Student: The target is the putative ACR, COG1430, from Bulleidia extructa.

Target sequence: MNQKVLILSDRTEIPVRVADTFWLRLKGLMFDKSLEGGLFFPNVSRVHTNFMRFTIDVVYLDQTMKVLDWETLPAWRIGKKVKQAKHVLELNQGVAQSFKKGEQIKEKEHEY

Starting binder: SRRERVRSVLRRLAAAIRHYRRAGDRGGVALLEELHFSLAQLAAGDLEKIGVRFESEGAYNRALDMWIAFLEDALDVIEEMIRQ

Tutor: All structures and binding effects here are computed rather than measured, and may be mistaken.

Student: Would swapping the starting binder for the G27→E/S38→T mutant improve predicted binding?

Tutor: Yes, a large improvement, and it becomes the working design. Both changes lie in helix 2. E27 rests against target W23, where glycine made no steady contact, and nearby binder D25 now packs against that tryptophan and hydrogen-bonds to it. T38, a methyl larger than serine, keeps target F51 and adds F31. A few contacts elsewhere disappear, but better coverage of these rings probably outweighs that. Neither change can be credited alone.

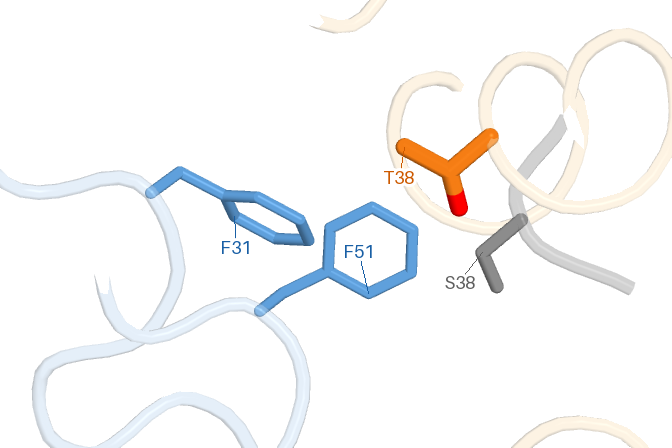
S38→T beside target F31 and F51, with the old side chain gray, the new one orange and target residues blue. Here and below, any dashes link polar atoms that lie close in one sampled model; the description keeps to bonds found in a majority of the models.

Student: Which direction does predicted affinity move with L35→I/L42→V?

Tutor: Downward, so both leucines stay. In helix 2, I35 adds target M30 to its F31 contact, while V42 only grazes target F51. However, binder W67 loses M30, and binder V52 shifts from target F51 to W76. Side chains that branch close to the backbone may suit this helix less well.

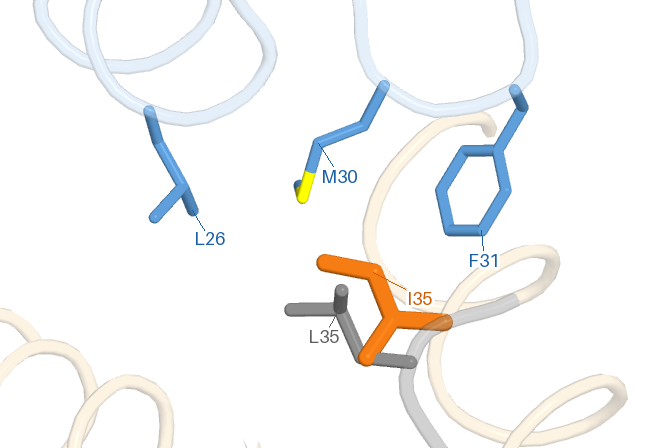
L35→I with target L26, M30 and F31.

Student: Suppose someone swaps in G28→F. Would that be a predicted upgrade?

Tutor: No, a major downgrade. The glycine, in helix 2, just brushes target W23, and the mutant cannot be placed reliably on the target. I infer that there is too little room here for a ring.

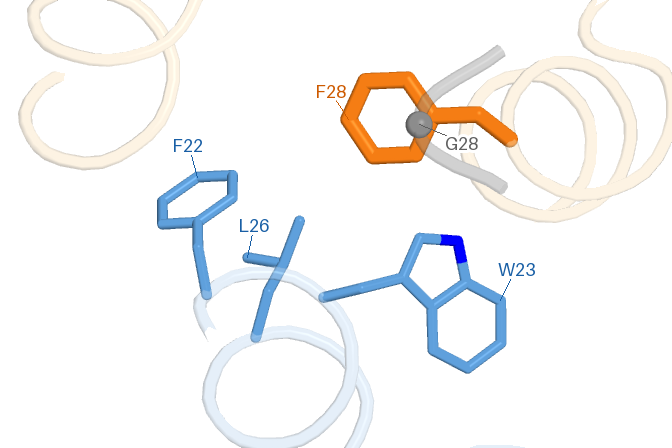
G28→F near target F22, W23 and L26.

Student: Will G28→I/F70→V/I78→L let the binder engage the target more strongly in the model?

Tutor: No, far less strongly. I28 reaches target W23, but binder D25 and E27 lose their hold on it, suggesting crowding. In helix 3, F70 spans target L26, M30 and H48, whereas the smaller valine keeps only H48. Binder L78 retains target F22 and W23, so the other two changes are likelier causes.

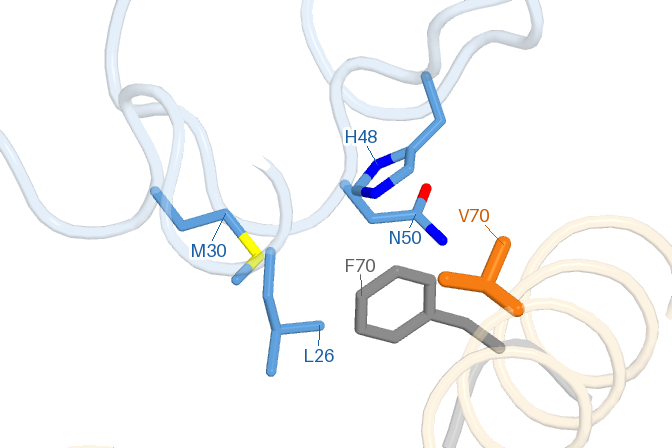
F70→V with target L26, M30, H48 and N50.

Student: Would trading the working design for L42→Y/M81→F improve predicted binding?

Tutor: No, a big setback. Y42 only skims target W76, and F81, late in helix 3, meets target F22 as methionine did. The rings add no partners, while binder I50 and V52 lose target F51 and binder W67 loses M30. The extra bulk may disturb the fit.

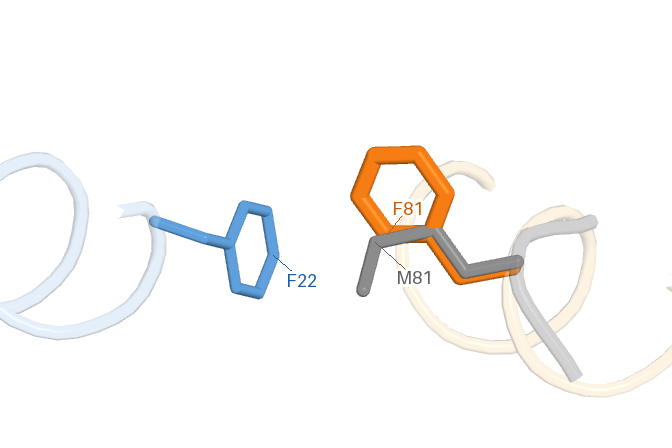
M81→F beside target F22.

Student: Which way does computed affinity go with L31→R/I50→F/F54→A?

Tutor: Sharply downward, with no dependable bound arrangement. In the working design, L31 of helix 2 lies against target L26 and K27, while the loop residues I50 and F54 touch target F51 and W76 respectively. Putting a positive charge near a lysine, enlarging one loop contact and removing the other's ring could each hurt.

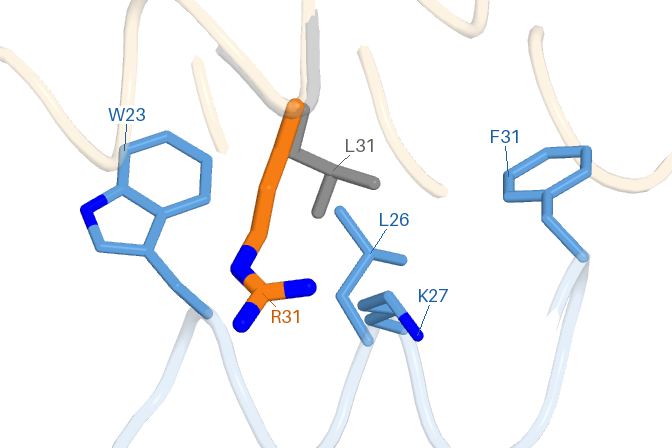
L31→R, laid onto the earlier design's pose, with target W23, L26, K27 and F31.

Student: Suppose we put in L32→A. Is that an upgrade for modelled binding?

Tutor: No, a severe downgrade, and the binder's placement becomes uncertain. L32 in helix 2 presses against target W23. Alanine is probably too short to cover that ring, and may also leave a gap between the binder's own helices.

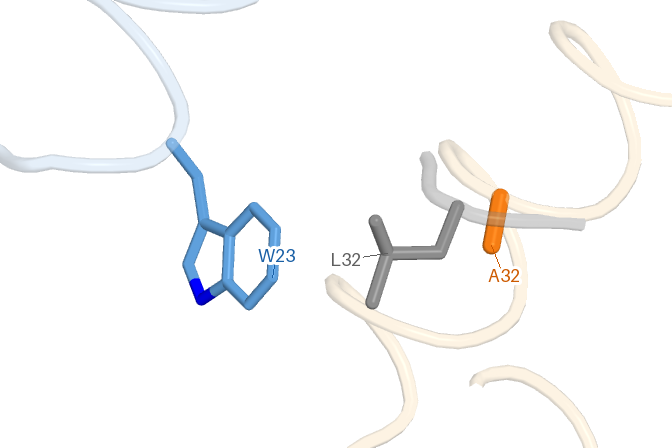
L32→A beside target W23.

Student: Is A63→V/V77→L expected to make the binder engage more strongly?

Tutor: No, much less strongly. In helix 3, V63 still meets target W76, but L77 drops valine's contact with target F22. The binder loop also lets go: I50 and V52 lose target F51, and F54 loses W76. Even modest enlargement seems to upset the packing, though either change could be responsible.

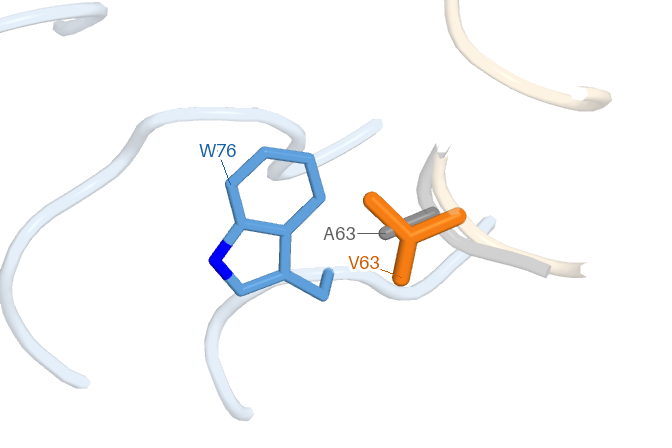
A63→V beside target W76.

Student: Would replacing the working design with T38→M/F70→R improve the binding prediction?

Tutor: No, a serious setback, with no trustworthy pose. Compact T38 fits against target F31 and F51, where methionine may be too long. Arginine at 70 would bring a charge to the largely nonpolar patch of target L26, M30 and H48, where burying it is likely costly.

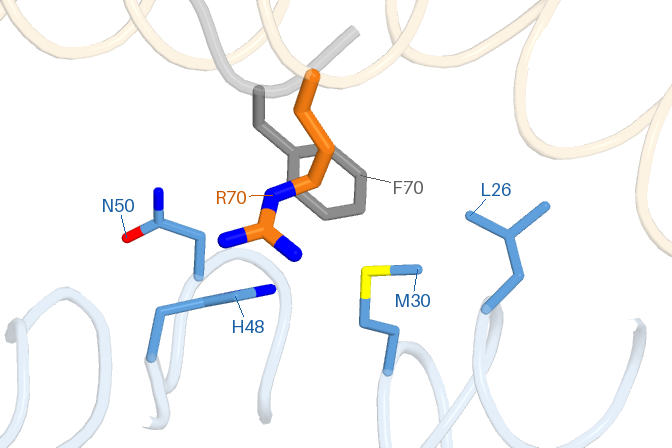
F70→R with target L26, M30, H48 and N50.

Student: Where does predicted affinity move with G51→D?

Tutor: Upward, and this mutant becomes the working design. The loop glycine has no steady target contact, whereas D51 forms a salt bridge with target R53, along with a backbone hydrogen bond. This is a lone change, so the gain belongs to it, most likely through that pairing of opposite charges.

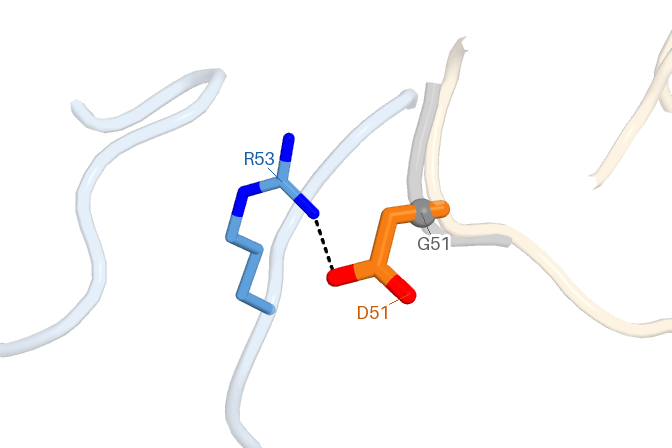
G51→D beside target R53.

Student: Suppose someone introduces R26→K/E34→R/M81→R. Would the model call that an upgrade?

Tutor: Yes, an upgrade, and all three carry forward into the working design. Binder position 26 has no steady target contact either way. R34 in helix 2 keeps target F31, and R81 keeps target F22, as arginine's nonpolar stem can lie along a ring. R34 also brings a like charge near target R53, normally a drawback, so the contacts don't explain this gain.

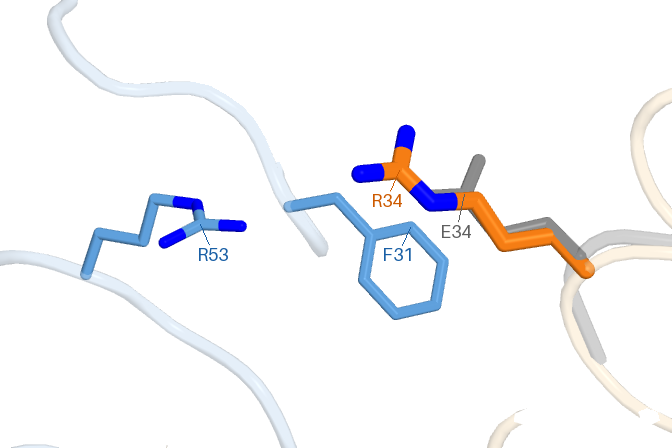
E34→R with target F31 and R53.

Student: Will L31→W/F70→I/I78→F give stronger predicted engagement?

Tutor: No, far weaker, and the complex is too uncertain to read new contacts from. Large rings replace binder L31, against target L26 and K27, and binder I78, against target F22. Meanwhile position 70 gives up the ring that covers target L26, M30 and H48. All three remain hydrophobic, which suggests that shape matters too.

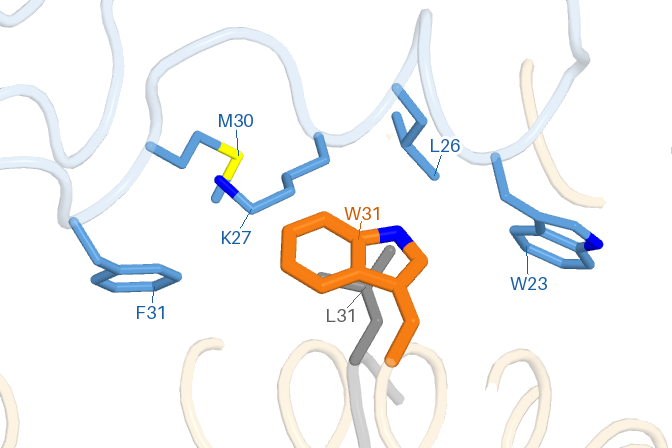
L31→W with target W23, L26, K27, M30 and F31.

Student: Would exchanging the working design for V52→F/A63→W improve computed binding?

Tutor: No, a setback. W63 keeps target W76, adds F51 and N50, and hydrogen-bonds to N50. But F52 in the loop moves from target F51 to W76, binder I50 loses F51, and binder F54 and M66 lose W76. The new rings appear to displace useful packing.

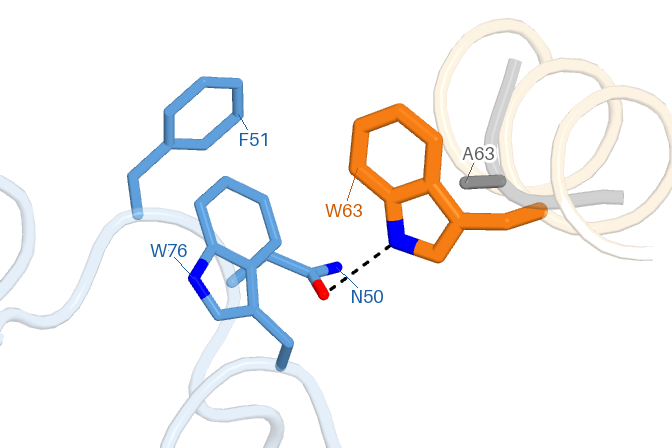
A63→W, with the old binder laid onto the new pose, near target N50, F51 and W76.

Student: Which direction does modelled affinity take with W67→Y/R81→M?

Tutor: Neither; it stays about level, and the working design is unchanged. In helix 3, Y67 retains target M30, N50 and F51, giving up only F31. M81 meets target F22 just as arginine does. Both substitutions seem tolerated, unless their effects cancel.

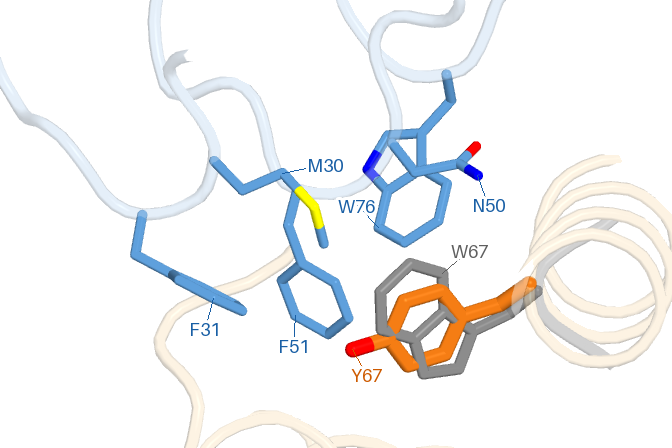
W67→Y with target M30, F31, N50, F51 and W76.

Student: Suppose we use L31→Q/L32→I/M66→I. Would that upgrade predicted binding?

Tutor: No, a steep downgrade. Polar Q31 leaves target L26 and K27 for W23. I32 keeps W23, but binder D25 loses its packing and hydrogen bond there. In helix 3, the long, flexible M66 stretches across target W76, R77 and I78, while isoleucine reaches only I78. Losses at both sites plausibly contribute.

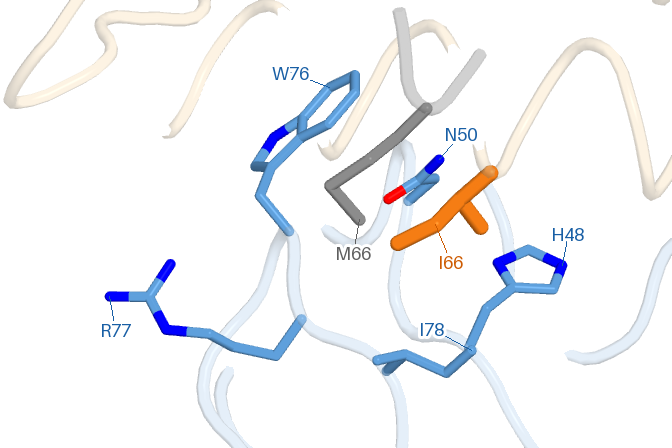
M66→I with target H48, N50, W76, R77 and I78.

Student: Will D25→N/L42→V/V52→A let the binder hold the target more strongly in the prediction?

Tutor: No, much less strongly. N25, in the loop before helix 2, loses the hydrogen bond to target W23 and hardly touches it, perhaps because a neutral amide is a weaker acceptor than aspartate. V42 remains peripheral, and A52 trades target F51 for W76. Binder M66 also loses target W76, and W67 loses F31, so the cause may be shared.

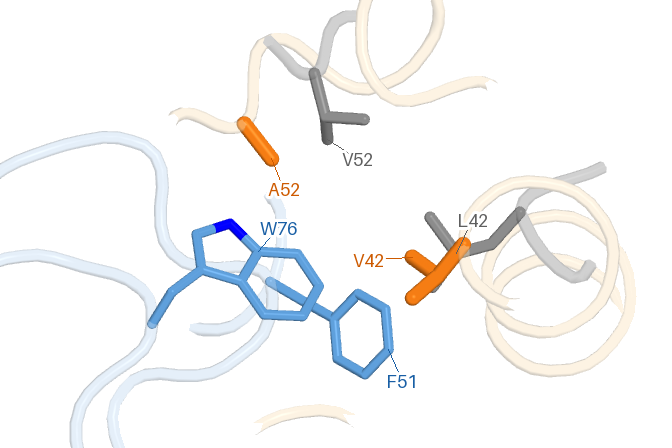
V52→A and L42→V with target F51 and W76.

Student: Would swapping the working design for G28→Y/A63→Q improve expected binding?

Tutor: No, a large setback. Q63 hydrogen-bonds to target N50 and the W76 backbone, and touches target I78. Y28 lies against target W23, but binder D25 and E27 lose that residue, as they do in the mutant with I28. Crowding there probably outweighs the new bonds.

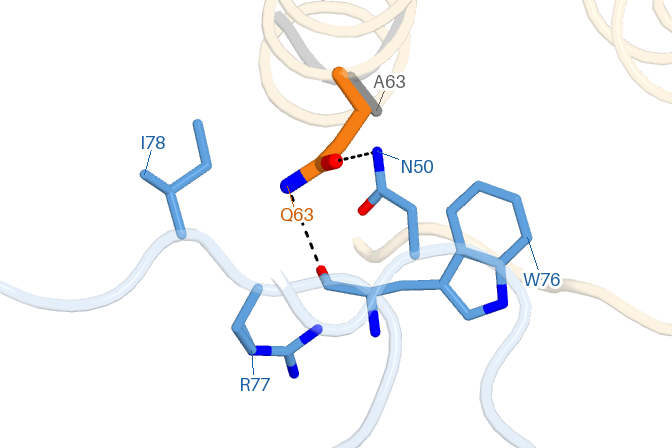
A63→Q, with the old binder laid onto the new pose, near target N50, W76, R77 and I78.

Student: Which design comes out best overall?

Tutor: The one carrying R26→K/G27→E/E34→R/S38→T/G51→D/M81→R. It is predicted to bind far better than the start, and its interface is modelled with confidence.

Final binder: SRRERVRSVLRRLAAAIRHYRRAGDKEGVALLERLHFTLAQLAAGDLEKIDVRFESEGAYNRALDMWIAFLEDALDVIEERIRQ

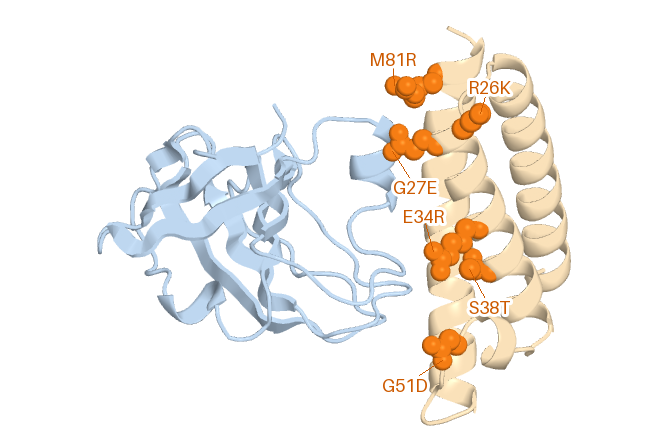
The whole final complex, with the target pale blue, the binder pale orange and side chains that differ from the start as orange spheres.

Student: What does this target want from a binder?

Tutor: The predictions favor closely fitted packing around its aromatic residues, with polar partners at the edges. Target W23 is surrounded by binder Y20, D25, E27 and L32, with aspartate supplying a hydrogen bond and glycine at 28 apparently leaving room. Target F22 takes binder V77, I78 and a long side chain, arginine or methionine, at 81.

In the middle, the favored binder has leucines at 31 and 35, threonine at 38, phenylalanine at 70 and tryptophan, or perhaps tyrosine, at 67. Together these cover target L26, M30, F31 and F51. Binder I50 and V52 also hold target F51, while binder F54, a small A63 and a flexible M66 meet target W76. Aspartate at binder position 51 pairs with target R53.

The predictions argue most directly against bulk at binder position 28 and against trimming L32. Less certainly, since these changes come in groups, they disfavor enlarging 52 or 63, shortening 66, and replacing L31 or F70. Added contacts tend not to pay when they displace those already around target W23, F51 and W76.